# Editing a nanobody against a LytTR-type domain

A lone arginine stood out among the glutamates, histidines and hydrophobic side chains of a site formed mostly by β-strands. It belonged to the target, an HTH LytTR-type domain-containing protein from Mogibacterium. The binder was a 126-residue nanobody (VHH). All structures and binding effects described here were computed, and none was measured.

Target sequence: MEKDGNGSKDVIPIITKERYCKIKVDEIEFIEQIESMLHIMTIEHQEYIFRGKIEDIVPIISGKSFYRVMKKLVVNFDNVQNMGKSTMNFVSGITYGIGRNNFLKARRAYKNYLYGYPPFLGREERHGSNVAETFEYQGREEDMEEE

Starting nanobody: DVQLVESGGGLVQAGGSLRVSCAASGRTFDDYNFGWFRQAPGKEREFVAAIKTRSNSMYYADSVKGRFTISRDSAKNTVYLQMNSLKPEDTAVYYCAARHPYTSIYWGYDDEYDYWGQGTQVTVSS

Computed backbone of the complex, before any changes:
């Protein structure tokens, strides 16, 4: 008898004035936070948009193949087909471009995922021991807020 | 509301490249999502590519993946379609379309788009 350890059957329930539906977690490609709205894209090119915060769904997707690329973006590595030049290319054919610093971290995390290591849902902790990198970055921004 | 005007169509040999542009006029360019559609003579209009302006995510029809690139320049209120490795079957009128984001929508269906341009002709000779 299976306990509820089967994450492939988990769902995110959506309850709004206009509809009640569910999103199968294993069909999710990425989750975006745009202002007060969550935007969830699935492998069938369907996008769900509803009021909420990424933190509200973290308990549902925790312990699975989800990686937090940046504060406003979580991706499901199970549905990433490959990494491009500065893009994540999803199995649906959607490509997602992100800033250079976040991309390099995501590509490293994706490599580890391909080797069987679980991805991180939170931002990667910085070691912070390199003062020279701090100087190099003070005039450059990773563009995490323009969206 | 937004008004869309395509340009950059023309005649090109098979294997060549062409870029078409879609100039958007209106005060809310960044609030729209954009798509390119095309219609060949005697055929129904078909989806080519779409871009979500606020997240920089893109979707392509299988027939153009790897050959076409959709992009935007928000400073110029312009959406582009770069078409490489063109084939005679790419000959069509190319339409730019725009929509506001909505819940539970499919990017590739033309009835999801509220605003349309007049189209620009692309002809690929063999």
């Amino acid at each position: 008898m299976e306990k509820d350890g089967n994450g492939s059957k988990d769902v995110i329930p959506i309850i709004t004035k206009e509809r009640y539906c569910k999103i199968k977690v294993d069909e999710i490609e990425f989750i975006e936070q745009i202002e007060s709205m969550l935007h969830i894209m699935t492998i069938e090119h369907q996008e769900y948009i509803f009021r909420g915060k990424i933190e509200d769904i973290v308990p549902i997707i925790s312990g699975k193949s989800f990686y937090r690329v940046m504060k406003k973006l979580v991706v499901n590595f199970d549905n990433v087909q490959n990494m491009g030049k500065s893009t994540m290319n999803f199995v649906s054919g959607i490509t997602y471009g992100i800033g250079r610093n976040n991309f390099l971290k995501a590509r490293r995390a994706y490599k580890n995922y391909l080797y069987g290591y679980p991805p991180f849902l939170g931002r990667e902790e910085r070691h912070g021991s390199n003062v020279a990198e701090t100087f190099e970055y003070q005039g450059r921004e990773e563009d995490m807020e323009e969206e | 509301d937004v008004q869309l005007v395509e340009s950059g169509g023309g005649l090109v040999q098979a294997g060549g490249s062409l870029r078409v542009s879609c100039a958007a006029s209106g005060r809310t360019f960044d609030d729209y999502n954009f798509g390119w559609f095309r219609q060949a003579p005697g055929k129904e209009r078909e989806f080519v590519a779409a871009i979500k302006t606020r997240s920089n995510s893109m979707y392509y029809a299988d027939s153009v993946k790897g050959r076409f690139t959709i992009s935007r320049d928000s400073a110029k209120n312009t959406v582009y379609l770069q078409m490489n490795s063109l084939k005679p079957e790419d000959t069509a009128v190319y339409y730019c379309a725009a929509r506001h984001p909505y819940t539970s929508i499919y990017w590739g269906y033309d009835d999801e788009y509220d605003y349309w341009g007049q189209g620009t002709q692309v002809t690929v000779s063999s």

Residues are numbered sequentially along each chain, without an antibody numbering scheme. Every edit was made in the nanobody, and each mutant was compared with the reference, the best design up to that point. The starting design, the first reference, had no reliably modelled position on the target.

## 1. Ser55 to Phe

This edit put an aromatic ring in place of a small CDR2 hydroxyl whose partners could not yet be assigned. The mutant was dropped, with binding predicted to be worse. It also lacked a dependable pose, so no contact could explain the decline.

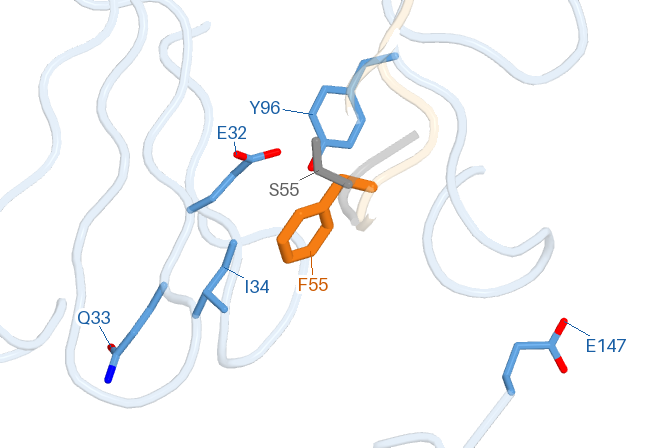
Ser55 to Phe near target Glu32, Ile34 and Tyr96, with the old side chain in gray, the new one in orange and target residues in blue. Dashes in these pictures mark polar contacts in a single prediction; the text goes by what most predictions agree on, which may be fewer bonds.

## 2. Tyr59 to Ser and Ile105 to Leu

Tyr59 in CDR2 was shortened and Ile105 in CDR3 exchanged for its isomer, neither having known contacts. Applied to the reference, the pair was predicted to disfavor binding. The pose remained uncertain, and the two effects could not be separated.

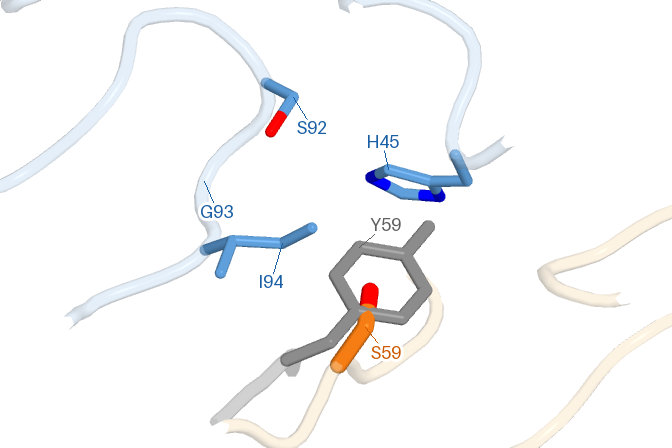
Tyr59 to Ser beside target His45, Gly93 and Ile94.

## 3. Ser104 to Asp and Tyr106 to Arg

Opposite charges entered CDR3, at positions still without defined partners. Adding them was expected to make binding far tighter, and this mutant became the reference.

A credible pose emerged. Asp104 formed a salt bridge with target Arg19, packed against Tyr48 and hydrogen-bonded to the backbone of Ile49. Arg106 only grazed target Glu44, His45 and Gln46. Complementary charges plausibly helped settle the loop, although neither edit was tested alone.

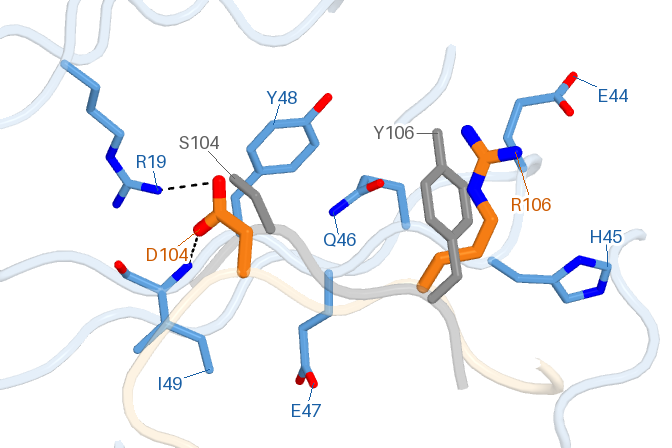
Ser104 to Asp and Tyr106 to Arg, with target Arg19 and the stretch from Glu44 to Ile49.

## 4. Gly108 to Arg

Gly108 in CDR3 had no persistent contact with the target. Arginine there was predicted to render the binder far less potent than the reference. The model could no longer place the nanobody reliably. The loop may have needed glycine's small size or backbone freedom, even without a direct contact.

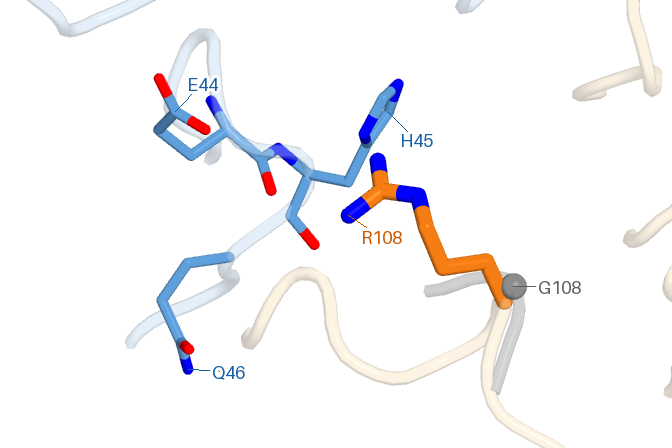
Gly108 to Arg, laid onto the earlier design's pose, near target Glu44, His45 and Gln46.

## 5. Tyr59 to Arg

In the reference, Tyr59 hydrogen-bonded to target His45 and lay against His45, Gly93 and Ile94. The arginine mutant's affinity was estimated to be lower. Arg59 kept the hydrogen bond and the packing with His45 and Ile94 but lost Gly93. A flexible, charged chain probably covered this patch less well than a flat ring.

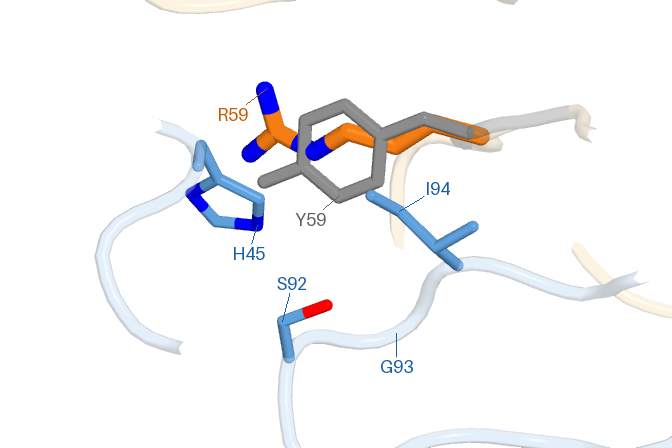
Tyr59 to Arg with target His45, Ser92, Gly93 and Ile94.

## 6. Arg54 to Pro and Asp104 to Ile

Arg54 in CDR2 rested on target Ile34 and formed a salt bridge with Glu35, while Asp104 engaged target Arg19, Tyr48 and Ile49. The double mutant was predicted to bind far worse and was discarded. No trustworthy pose remained. Both charges were gone and proline may have strained CDR2, but the share of each edit was unknown.

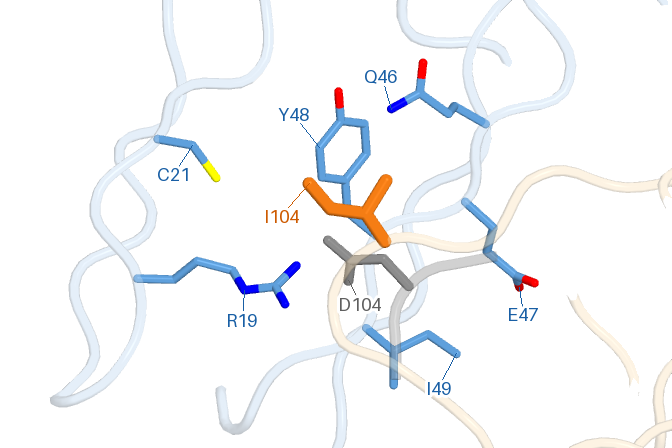
Asp104 to Ile with target Arg19, Tyr48 and Ile49.

## 7. Ser55 to Trp

Ser55 now hydrogen-bonded to target Glu32 and touched Tyr96. In the calculations, tryptophan strongly disfavored binding, and the pose became uncertain. The bulky indole probably could not fit where a small hydroxyl had reached Glu32, in keeping with the earlier phenylalanine result.

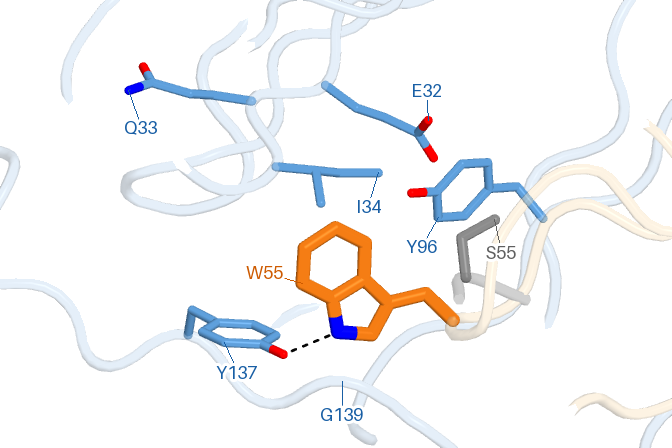
Ser55 to Trp near target Glu32, Gln33, Ile34 and Tyr96.

## 8. Arg54 to Lys

Arg54 lay across target Ile34 and paired with Glu35. Substituting lysine was expected to make about no difference to binding, so the reference stood.

Lys54 preserved both interactions, suggesting that a long chain with a positive tip was sufficient. Elsewhere, binder Trp107 gained contact with target Ile94, and binder Ser55 lost contact with Tyr96.

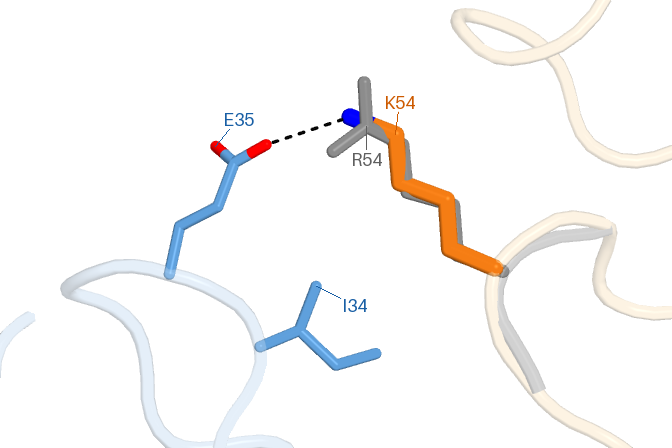
Arg54 to Lys beside target Ile34 and Glu35.

## 9. Pro101 to Leu

Pro101 in CDR3 only brushed target Ile49. Leucine was predicted to make the binder more potent, and the edit was carried forward.

Leu101 packed against target His39, and binder Trp107 gained contact with Ile94. Leucine's longer reach probably covered surface that proline had left open. The Trp107 contact was a weaker explanation, since it had also appeared in the neutral Lys54 mutant.

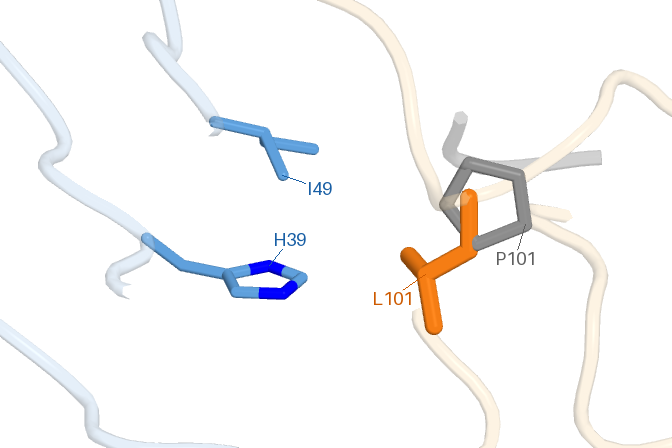
Pro101 to Leu with target His39 and Ile49.

## 10. Arg54 to Leu

Arg54 still contacted target Ile34 and Glu35. With leucine, the estimated affinity fell below that of the reference.

Leu54 kept the Ile34 packing but could not form the salt bridge. Binder Ser55 and Trp107 also lost their contacts with target Tyr96 and Ile94, respectively. Because lysine had been tolerated, the missing positive charge was the likely cause.

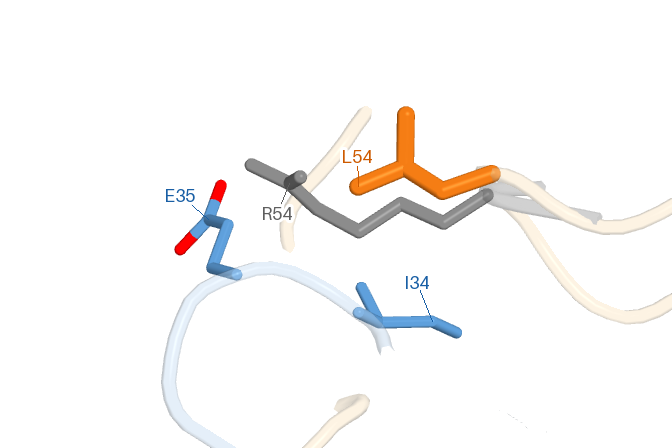
Arg54 to Leu beside target Ile34 and Glu35.

## 11. Asp104 to Phe and Ile105 to Arg

Asp104 held target Arg19, Tyr48 and the Ile49 backbone. Ile105 packed on target Glu47 and hydrogen-bonded through its backbone to Gln46 and Glu47. This mutant was set aside, as its modelled binding was far worse.

Phe104 packed against target Arg19, Cys21 and Tyr48 without the salt bridge or hydrogen bond. Arg105 kept only the backbone bond to Glu47. That glutamate also lost its hydrogen bond with binder Trp107, while gaining packing from binder Lys52. New packing apparently could not replace the polar interactions, though either edit could have driven the loss.

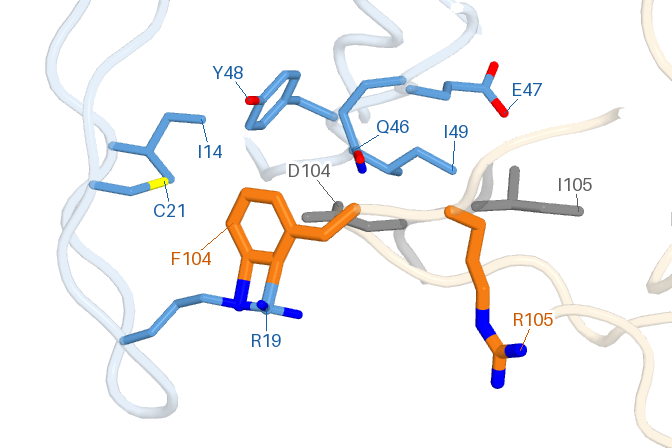
Asp104 to Phe and Ile105 to Arg, with target Arg19, Cys21 and Gln46 through Ile49.

## 12. Thr103 to Val

Thr103 in CDR3 made only glancing contact with target Ile49. Valine was computed to be roughly binding-neutral and was not retained. It grazed Ile49 in the same way, while binder Ser55 lost contact with target Tyr96. The threonine hydroxyl seemed to contribute little at this stage.

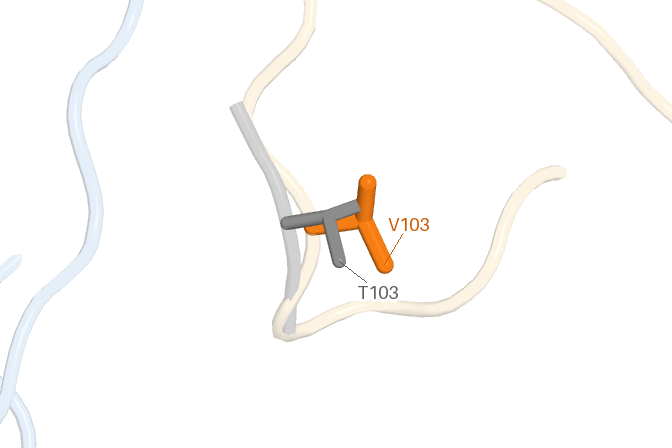
Thr103 to Val, with no target residue close enough to be drawn.

## 13. Met58 to Ile

Met58 in CDR2 met the target through a backbone-to-backbone hydrogen bond with Thr95. Introducing isoleucine was expected to tighten binding, and the mutant became the reference.

Ile58 made the same bond. Binder Leu101 gained packing with target Ile49 and binder Trp107 with Glu47, while binder Ser55 lost Tyr96. The benefit seemed indirect: β-branched residues favor extended backbones, so isoleucine may have steadied the pairing with the target strand.

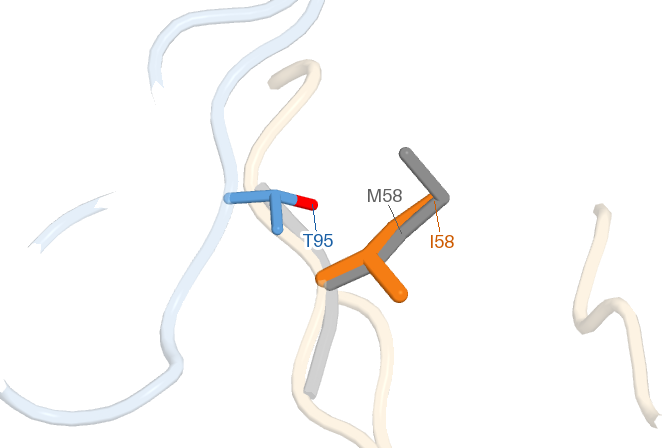
Met58 to Ile beside target Thr95.

## 14. Tyr59 to Asp

Tyr59 still hydrogen-bonded to target His45 and covered His45, Gly93 and Ile94. Aspartate was predicted to leave the binder less potent than the reference.

Asp59 retained the hydrogen bond but packed only against Ile94, and binder Trp107 lost its packing on target Glu47. Residues of either charge had now kept the bond and still fared worse, which pointed to the value of the ring's broad surface.

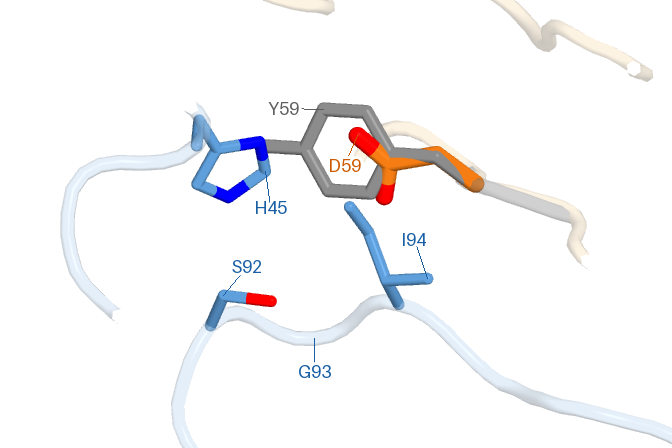
Tyr59 to Asp with target His45, Gly93 and Ile94.

## 15. Tyr59 to Asp and Ile105 to Gly

The same Tyr59 edit, facing target His45, Gly93 and Ile94, was combined with removal of the Ile105 side chain. Ile105's backbone bonded to target Gln46 and Glu47. Affinity was estimated to be far lower than the reference's.

Asp59 behaved as before, and Gly105 kept the backbone bonds. Binder Tyr102 gained contacts with target Glu35, Met37 and His39, but binder Leu101 lost Ile49 and Trp107 lost Ile94. The decline exceeded that with Asp59 alone, suggesting that glycine loosened CDR3 and shifted its packing.

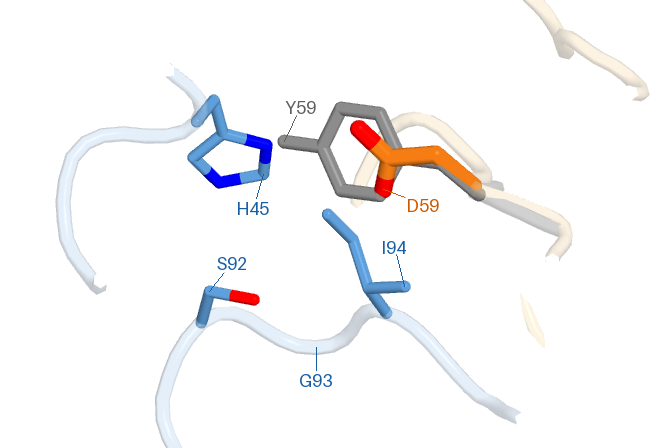
Tyr59 to Asp near target His45, Ser92, Gly93 and Ile94.

## 16. Ser55 to Lys

Ser55 hydrogen-bonded to target Glu32. The lysine mutant was predicted to bind worse and was dropped.

Despite its charge, Lys55 did not pair with Glu32 and lay against target Ile34 instead. Binder Asn56 lost its packing on target Tyr96 and a hydrogen bond to the Gly97 backbone. In CDR3, Leu101 lost target Ile49, while Tyr102 gained Met37 and His39. Like the aromatic replacements, lysine was probably too large for this position.

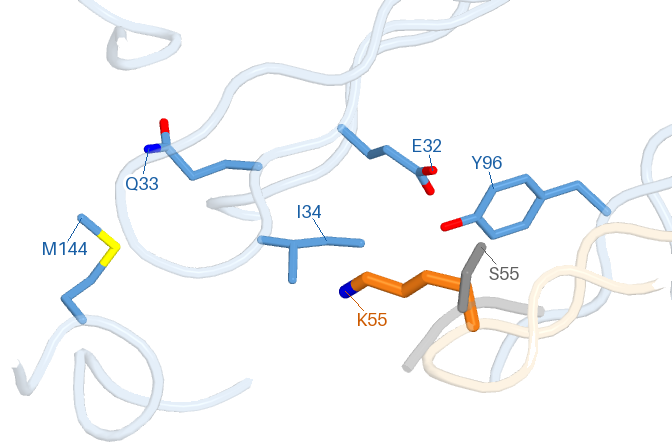
Ser55 to Lys near target Glu32, Ile34 and Tyr96.

## What the predictions favor

The best design was the thirteenth mutant, carrying Met58 to Ile, Pro101 to Leu, Ser104 to Asp and Tyr106 to Arg. It had a confidently modelled interface and was predicted to bind far better than the starting nanobody.

Final nanobody: DVQLVESGGGLVQAGGSLRVSCAASGRTFDDYNFGWFRQAPGKEREFVAAIKTRSNSIYYADSVKGRFTISRDSAKNTVYLQMNSLKPEDTAVYYCAARHLYTDIRWGYDDEYDYWGQGTQVTVSS

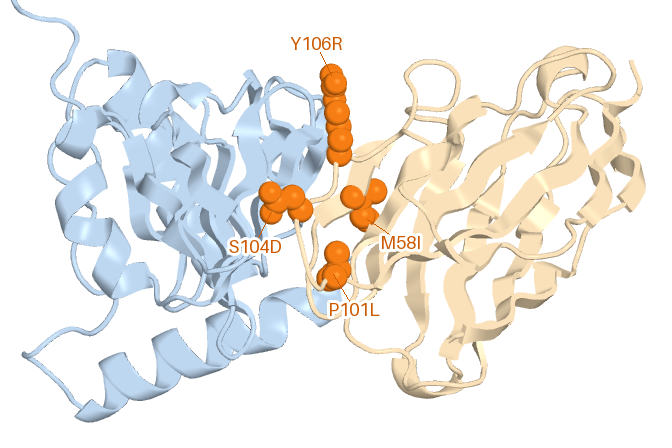
The final complex, with the target in pale blue, the binder in pale orange and side chains that differ from the start as orange spheres.

The predictions favored a binder that paired its backbone with the target's strands: positions 56 and 58 against target Gly97 and Thr95, and positions 105 and 107 against target Glu47 and His45. Isoleucine suited position 58 and was best left in place at 105.

Matched charges surrounded this pairing. The favored binder presented aspartate at 104 to target Arg19, arginine at 106 to Glu44, and arginine or lysine at 54 to Glu35. Its unedited Lys52 bridged target Glu32 and Glu47.

Packing favored leucine at binder position 101 against target His39 and Ile49, and tyrosine at 59 over His45, Gly93 and Ile94. Binder Trp107, never varied, covered target Met41, Glu47 and Ile94. Position 103 tolerated valine, although threonine hydrogen-bonded to target Arg19 in the final model.

The predictions argued against larger residues at binder Ser55 or Gly108, charged replacements for Tyr59, glycine at 105, and trading the charges at 54 or 104 for hydrophobic side chains, although the evidence at 104 and 105 came only from paired edits.